One glutamate on a helix of this Clostridioides difficile transcriptional regulator meets three nanobody side chains at once in the starting model: two tryptophans and an arginine.

The target sequence: MNNRIRQLRELKKLTQVDFGEVLGMTKNEIYNLESGRTKIKEKDIKLIISTFKVSETWLREGKGEIFKKGYEDDKKIAEITTLFMKLTPSLQDYALQQIKDLEKLQTLFIKDIRKSLK

The starting nanobody: DVQLQESGGGLVQAGGSLRLSCAASGSILSIIVIGWWRQAPGKEREFVARILDGGITYLADSVKGRFTISIDSAENTLALQMNRLKPEDTAVYYCFAYDGSLYWGQGTQVTVSS

Predicted structure:
Amino acid sequence: MNNRIRQLRELKKLTQVDFGEVLGMTKNEIYNLESGRTKIKEKDIKLIISTFKVSETWLREGKGEIFKKGYEDDKKIAEITTLFMKLTPSLQDYALQQIKDLEKLQTLFIKDIRKSLK
Amino acid sequence: DVQLQESGGGLVQAGGSLRLSCAASGSILSIIVIGWWRQAPGKEREFVARILDGGITYLADSVKGRFTISIDSAENTLALQMNRLKPEDTAVYYCFAYDGSLYWGQGTQVTVSS
């Protein structure tokens, strides 16, 4: 478990100071957790899981995927919403129409693939 | 690109209450964690409270039961309600946010007199 906490931090490209600031912990507390000098408490496990949307099974046992299903999609949605809200109302309407057209095009493309696979 | 601005600091008598605000602007919908740290003179920064993007809150043991953290989504502001203040709560309070990068406000002074 301790090594997987460090692995998570490095994957997020955070220093021990920055990782601690996100979690509400000092650098020394992060160092001690990663090195195994302190026991990992249930509150620490829950804090990491909830903050970074990490799979509990992966963190505790090293099994399965690192992140909960759908988390990376949530980041894309947040980014799209942020950019959309910066647009003027007329550009928002344009952007929305482009998304609708892409959705319609995707549906037609899937239909065509199904026909050709017969 | 998140900008954070704290307000609501000041001088208050021990046992009193104070409400801090942190106005967030920029790419705020990408924020995963938002919260408060504080730093007393000559001491290291101390975690106070935070809210995750699912609404889950966490408060430091030293302030649990006295402080409440919340978001006003209509105003895009983070609030820290501080009740039963003690002289030990005297510090500069910093708002912070995380979206994959860390952002800090400039800080607001809270002074609790005995």

All structures and outcomes here are computed, with binding effects predicted from modelled interfaces rather than measured. Numbering runs sequentially along each chain, without an antibody scheme.

That glutamate is the target's Glu21, held by the nanobody's framework residues Trp37, Arg45 and Trp104. The binding loops, CDR1 to CDR3, cover the surrounding surface. Each candidate mutates the nanobody and is compared with the parent, the best design so far.

## Candidate 1

Leu29Ile with Asp53Glu leaves the ranking about level, and the parent stays. In CDR1, isoleucine keeps leucine's contact with the target's Thr82 but loses Thr81. In CDR2, the longer glutamate only grazes the target's Lys53, where aspartate forms a salt bridge. Neither loss registers clearly in the outcome.

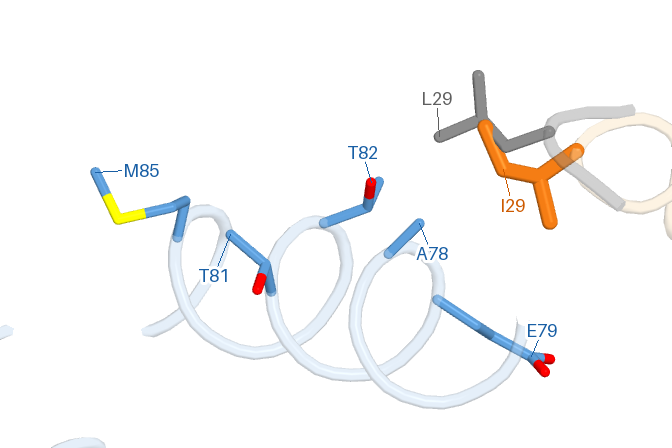
Leu29Ile near Thr81 and Thr82, with the old side chain gray, the new one orange and target residues blue. The close-ups each come from a single predicted structure, whose polar contacts are dashed; a bond that most other predictions lack is treated as absent in the text.

## Candidate 2

Arg50Ser with Leu52Lys ranks far worse, with no reliable binding arrangement. The parent's Arg50, in CDR2, hydrogen-bonds to the target's Thr51 and Val22 backbone while lying against Leu23 and Leu47. Serine is probably too short for that job. Lysine, meanwhile, introduces a charge where Leu52 rests on the target's Ser50 and Thr51.

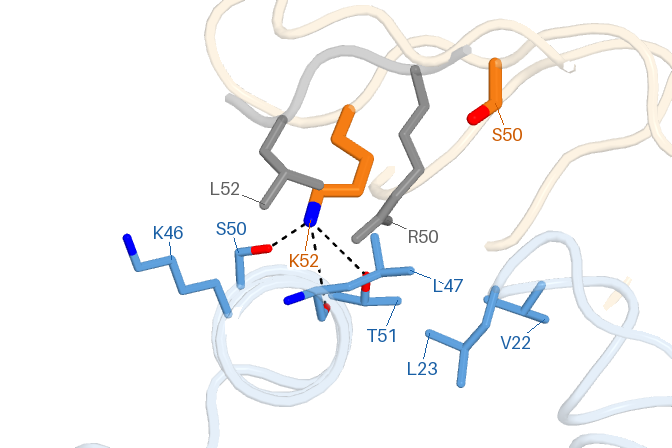
Arg50Ser and Leu52Lys near the target's Val22, Leu47, Ser50 and Thr51.

## Candidate 3

Tyr98Phe and Leu102Lys, both in CDR3, are predicted to diminish binding. Tyr98 normally sits against the target's hydrophobic Leu14, Val22 and Phe52, and Leu102 against Asp18 and Val22. The model cannot place this variant with confidence, so the missing hydroxyl and the added charge both remain suspects.

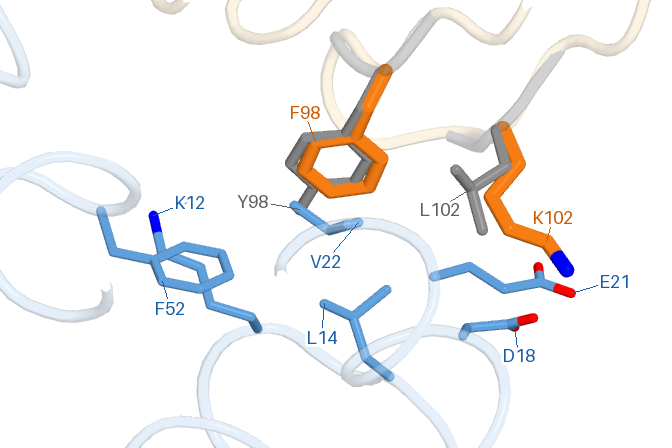
Tyr98Phe and Leu102Lys overlaid on the parent's pose, near the target's Leu14, Asp18, Val22 and Phe52.

## Candidate 4

Leu52Ser with Gly100Ala comes out ahead in the prediction and becomes the parent. Serine gives up leucine's contacts with the target's Ser50 and Thr51, and CDR3 position 100 has no consistent contact before or after. Nearby, the nanobody's Tyr58 gains a hydrogen bond to the target's Lys43. The benefit may be indirect, through how the loops settle.

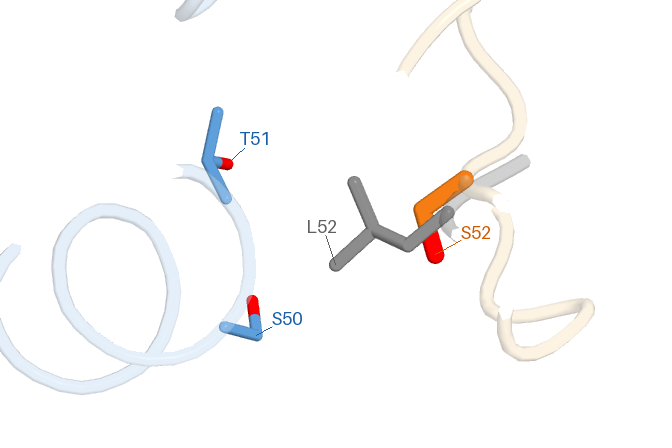
Leu52Ser beside the target's Ser50 and Thr51.

## Candidate 5

Tyr58Glu with Tyr98Phe ranks far worse. Glutamate loses the CDR2 tyrosine's hold on the target's Lys43 and Leu47, despite a charge that might suit lysine. Phenylalanine keeps the target's Val22 and Phe52 but misses Leu14. The nanobody also shifts, moving Arg50's backbone hydrogen bond from the target's Val22 to Leu23.

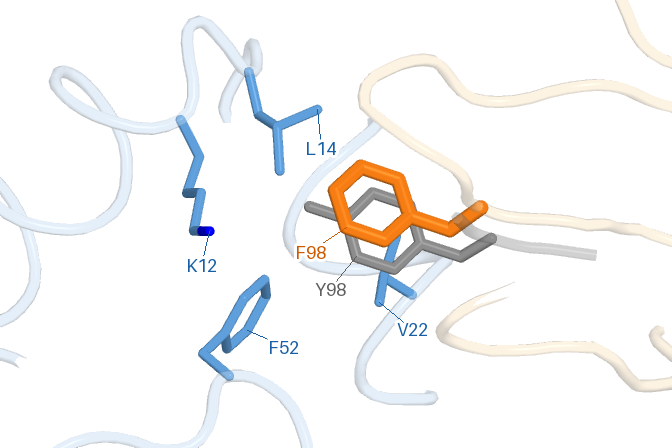
Tyr98Phe among the target's Leu14, Val22 and Phe52.

## Candidate 6

Asp53Phe and Tyr98Trp come out far behind in the prediction, and no dependable pose emerges. Phenylalanine cannot form the salt bridge to the target's Lys53, and tryptophan may be too bulky for tyrosine's place on the hydrophobic patch.

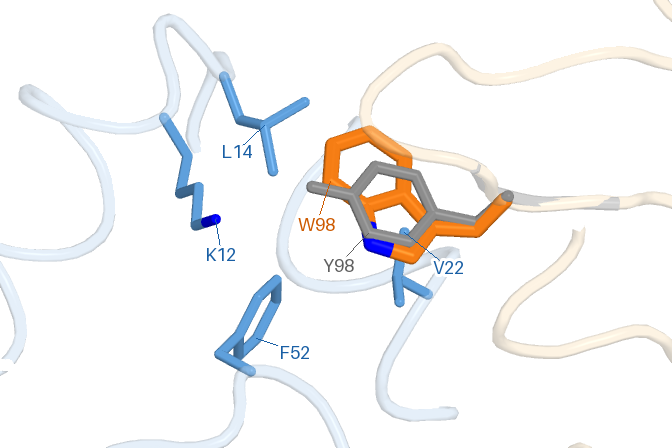
Tyr98Trp superimposed on the parent's pose, near the target's Leu14, Val22 and Phe52.

## Candidate 7

Arg50Lys with Asp99Thr is predicted to diminish binding sharply, leaving the pose uncertain. CDR3's Asp99 only brushes the target's Lys75, so position 50 is the likelier cause. Lysine keeps the charge but lacks arginine's broad guanidinium group, which can reach the target's Val22 backbone and Thr51 together.

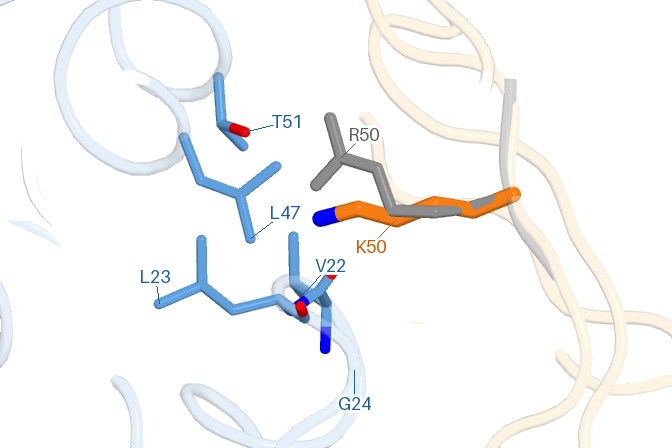
Arg50Lys placed on the parent's pose, near the target's Val22, Leu47 and Thr51.

## Candidate 8

With Tyr98Leu and Asp99His, the design ranks far worse and finds no convincing fit. Leucine is hydrophobic but may not span the target's Leu14, Val22 and Phe52 as the ring does. Histidine also removes a negative charge near the target's Lys75.

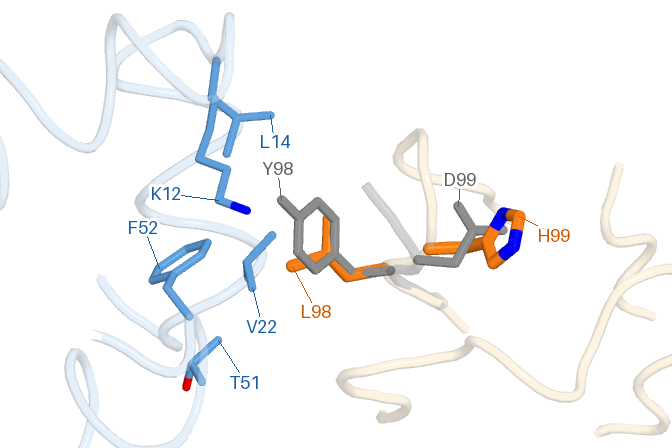
Tyr98Leu and Asp99His overlaid on the parent's pose, near the target's Leu14, Val22 and Phe52.

## Candidate 9

Ser52Leu with Ile56Ser, both in CDR2, ranks worse. Leucine regains the target's Ser50 and Thr51, and the nanobody's Asp99 picks up a salt bridge to the target's Lys75. Position 56 has no lasting contact either way. These added contacts do not explain the decline.

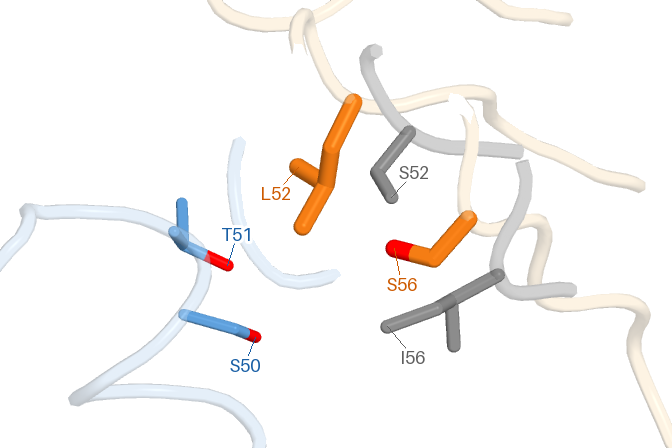
Ser52Leu and Ile56Ser, with the target's Ser50 and Thr51.

## Candidate 10

Tyr58Asp and Leu102Ile land far behind in the prediction. Aspartate loses the target's Lys43 and scarcely reaches Leu47. Isoleucine touches the target's Asp18 and Val22, where this parent's leucine touches Asp18 and Glu21. The pose moves, breaking the salt bridge from the nanobody's Arg45 to Glu21, plausibly a costly loss.

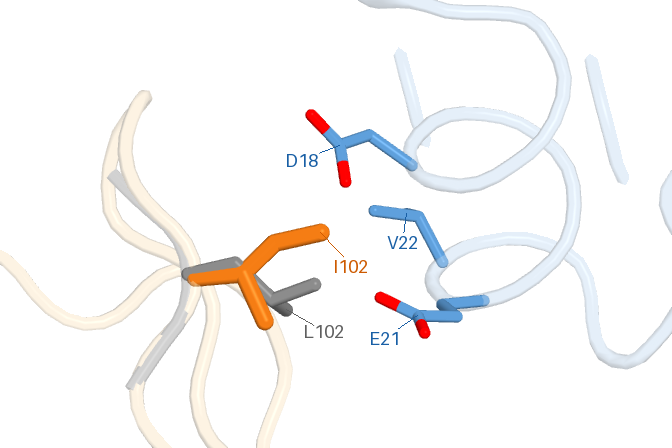
Leu102Ile near the target's Asp18, Glu21 and Val22, with the parent laid onto the new pose.

## Candidate 11

Ser27Met with Tyr58Lys is predicted to boost binding, and both mutations carry forward. Lysine trades tyrosine's contacts with the target's Lys43 and Leu47 for hydrogen bonds to the backbone of Leu23 and Gly24. Backbone carbonyls suit a positive amine, which could also explain why acids fare poorly here.

CDR1 position 27 makes no steady contact before or after. As the pose shifts, the nanobody's Ile28 reaches the target's Thr82, and Asp99 forms a salt bridge with the target's Lys75.

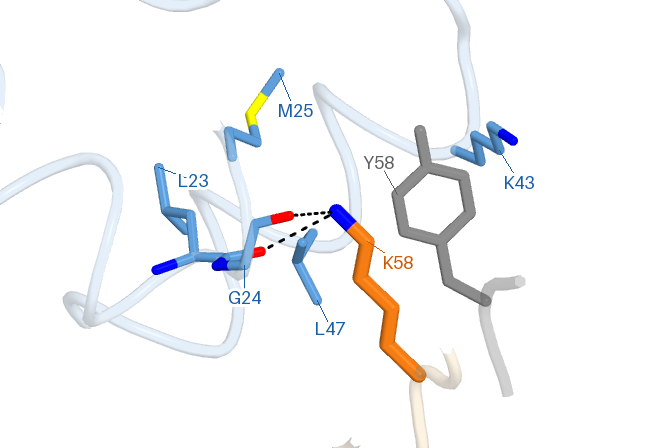
Tyr58Lys among the target's Leu23, Gly24, Lys43 and Leu47.

## Candidate 12

Tyr98Glu with Leu102Phe ranks far worse, without a trustworthy pose. Glutamate brings a charge to the hydrophobic patch that tyrosine covers, a likely mismatch. Phenylalanine may also crowd leucine's spot against the target's Asp18 and Glu21.

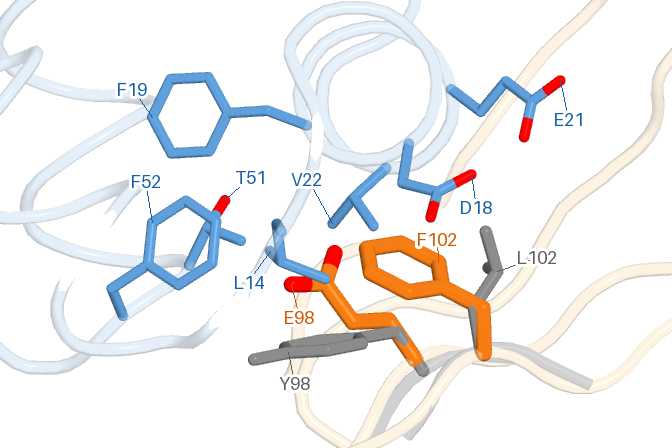
Tyr98Glu and Leu102Phe superimposed on the parent's pose, near the target's Leu14, Asp18, Glu21 and Phe52.

## Candidate 13

Ile28Leu and Arg50Ala are predicted to diminish binding greatly, and the complex is poorly defined. Leucine reshapes the side chain that touches the target's Thr82. Alanine is the more drastic change, as its methyl group can make neither of arginine's hydrogen bonds.

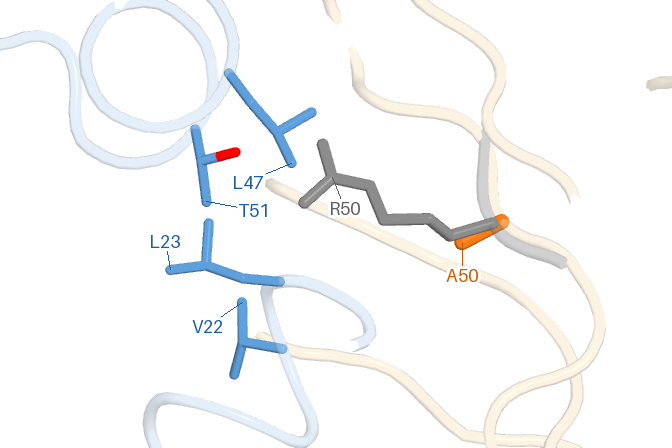
Arg50Ala placed on the parent's pose, near the target's Val22, Leu47 and Thr51.

## Candidate 14

Arg50Ser with Phe96Ile falls far behind in the prediction. Here a modelled pose shows serine losing all of arginine's contacts. In CDR3, isoleucine rests on the target's Glu21, which phenylalanine only skims. New contacts elsewhere, including a salt bridge from the nanobody's Lys58 to the target's Asp44, apparently cannot compensate.

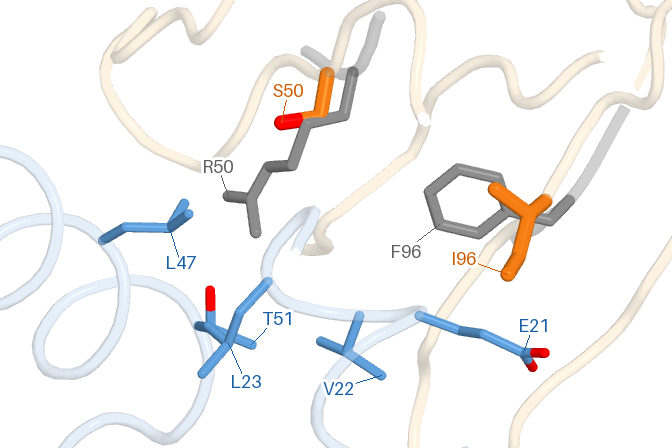
Arg50Ser and Phe96Ile near the target's Glu21, Val22, Leu47 and Thr51.

## Candidate 15

Asp99Asn with Ser101Glu ranks better and becomes the parent. Asparagine exchanges the salt bridge to the target's Lys75 for contact with Ala78. Glutamate lightly touches Lys75, where serine had no regular partner, perhaps keeping a useful negative charge nearby.

CDR1 adjusts too: Gly26's backbone hydrogen-bonds to the target's Thr82, and Ile28 moves from Thr82 to Thr81 and Met85. That seating may contribute, though neither mutation can be credited alone.

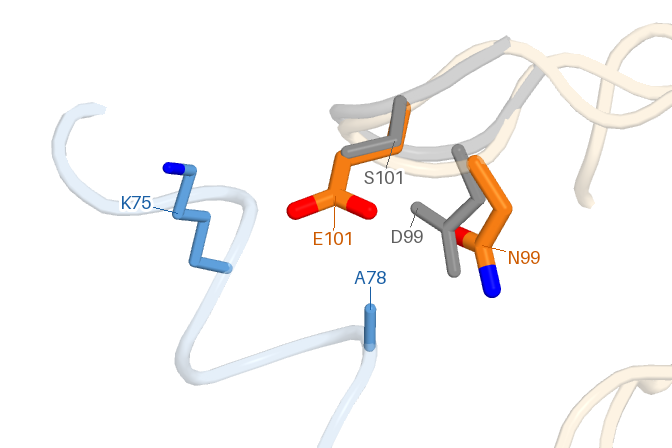
Asp99Asn and Ser101Glu near the target's Lys75 and Ala78, with the parent laid onto the new pose.

## Candidate 16

Ile28Val with Asp53Thr is predicted to diminish binding substantially. The shorter valine loses the target's Thr81 and Met85, and neutral threonine loses the salt bridge to Lys53. The nanobody's Met27 and Leu29 find new contacts, but its Gly26, Asn99 and Ala100 each lose one, suggesting that the disturbance spreads across loops.

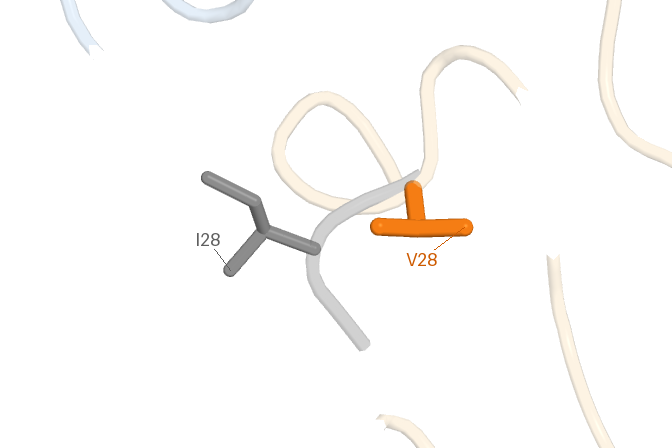
Ile28Val with the parent laid onto the new pose and no target residue close enough to draw.

## Candidate 17

Phe96Tyr with Ala100Asn comes out behind in the prediction. Tyrosine turns a glancing contact into packing and backbone hydrogen bonds with the target's Glu21 and Val22. Asparagine keeps alanine's contact with the target's Asp74 but loses Lys75. That loss, or the cost of burying a hydroxyl, may outweigh the new bonds.

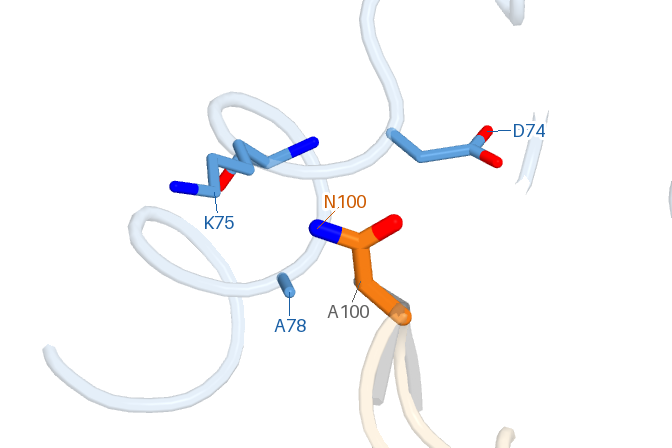
Ala100Asn beside the target's Asp74, Lys75 and Ala78.

## Candidate 18

Arg50Ser with Tyr98Gly ranks far worse, and the model settles on no reliable pose. The pair removes both arginine's hydrogen-bonding reach and the ring covering the target's Leu14, Val22 and Phe52, probably leaving too little to anchor the nanobody.

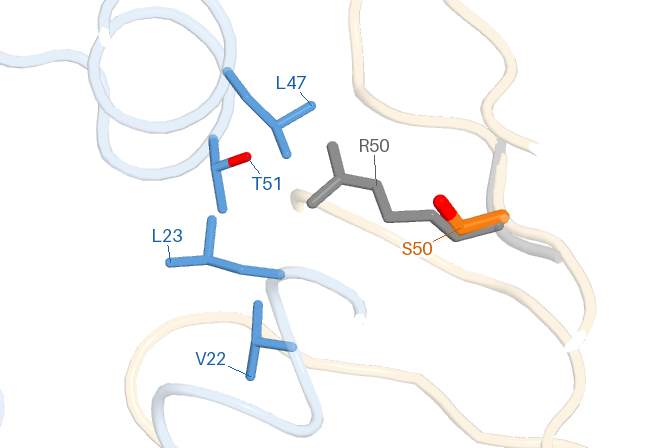
Arg50Ser overlaid on the parent's pose, near the target's Val22, Leu47 and Thr51.

## What the target asks of a binder

The best design is candidate 15, which carries Ser27Met, Leu52Ser, Tyr58Lys, Asp99Asn, Gly100Ala and Ser101Glu. It ranks far better than the start and has a confidently predicted interface.

Its sequence: DVQLQESGGGLVQAGGSLRLSCAASGMILSIIVIGWWRQAPGKEREFVARISDGGITKLADSVKGRFTISIDSAENTLALQMNRLKPEDTAVYYCFAYNAELYWGQGTQVTVSS

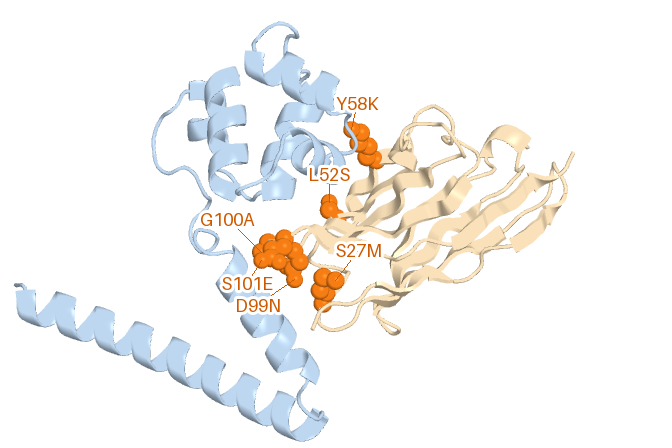
The final complex, with the target pale blue, the nanobody pale orange and side chains that differ from the start as orange spheres.

The predictions favor keeping the nanobody's Arg50, to hydrogen-bond with the target's Val22 backbone and Thr51, and Tyr98, to cover Leu14, Val22 and Phe52. Every candidate replacing either ranks worse, though always alongside a second mutation. The framework's Trp37, Arg45 and Trp104, never mutated, surround the target's Glu21, with Leu102 alongside.

Around this core, the models favor lysine at nanobody position 58 for the target's Leu23 and Gly24 backbone, aspartate at 53 for the target's Lys53, and isoleucine at 28 for its Thr81 and Met85. They also prefer small residues at nanobody positions 52 and 100, and Asn99 paired with Glu101.

The predictions argue against acids at nanobody position 58, shortening Arg50, and resizing or charging Tyr98. They also caution against pursuing extra contacts for their own sake, since several candidates gain them and still rank worse.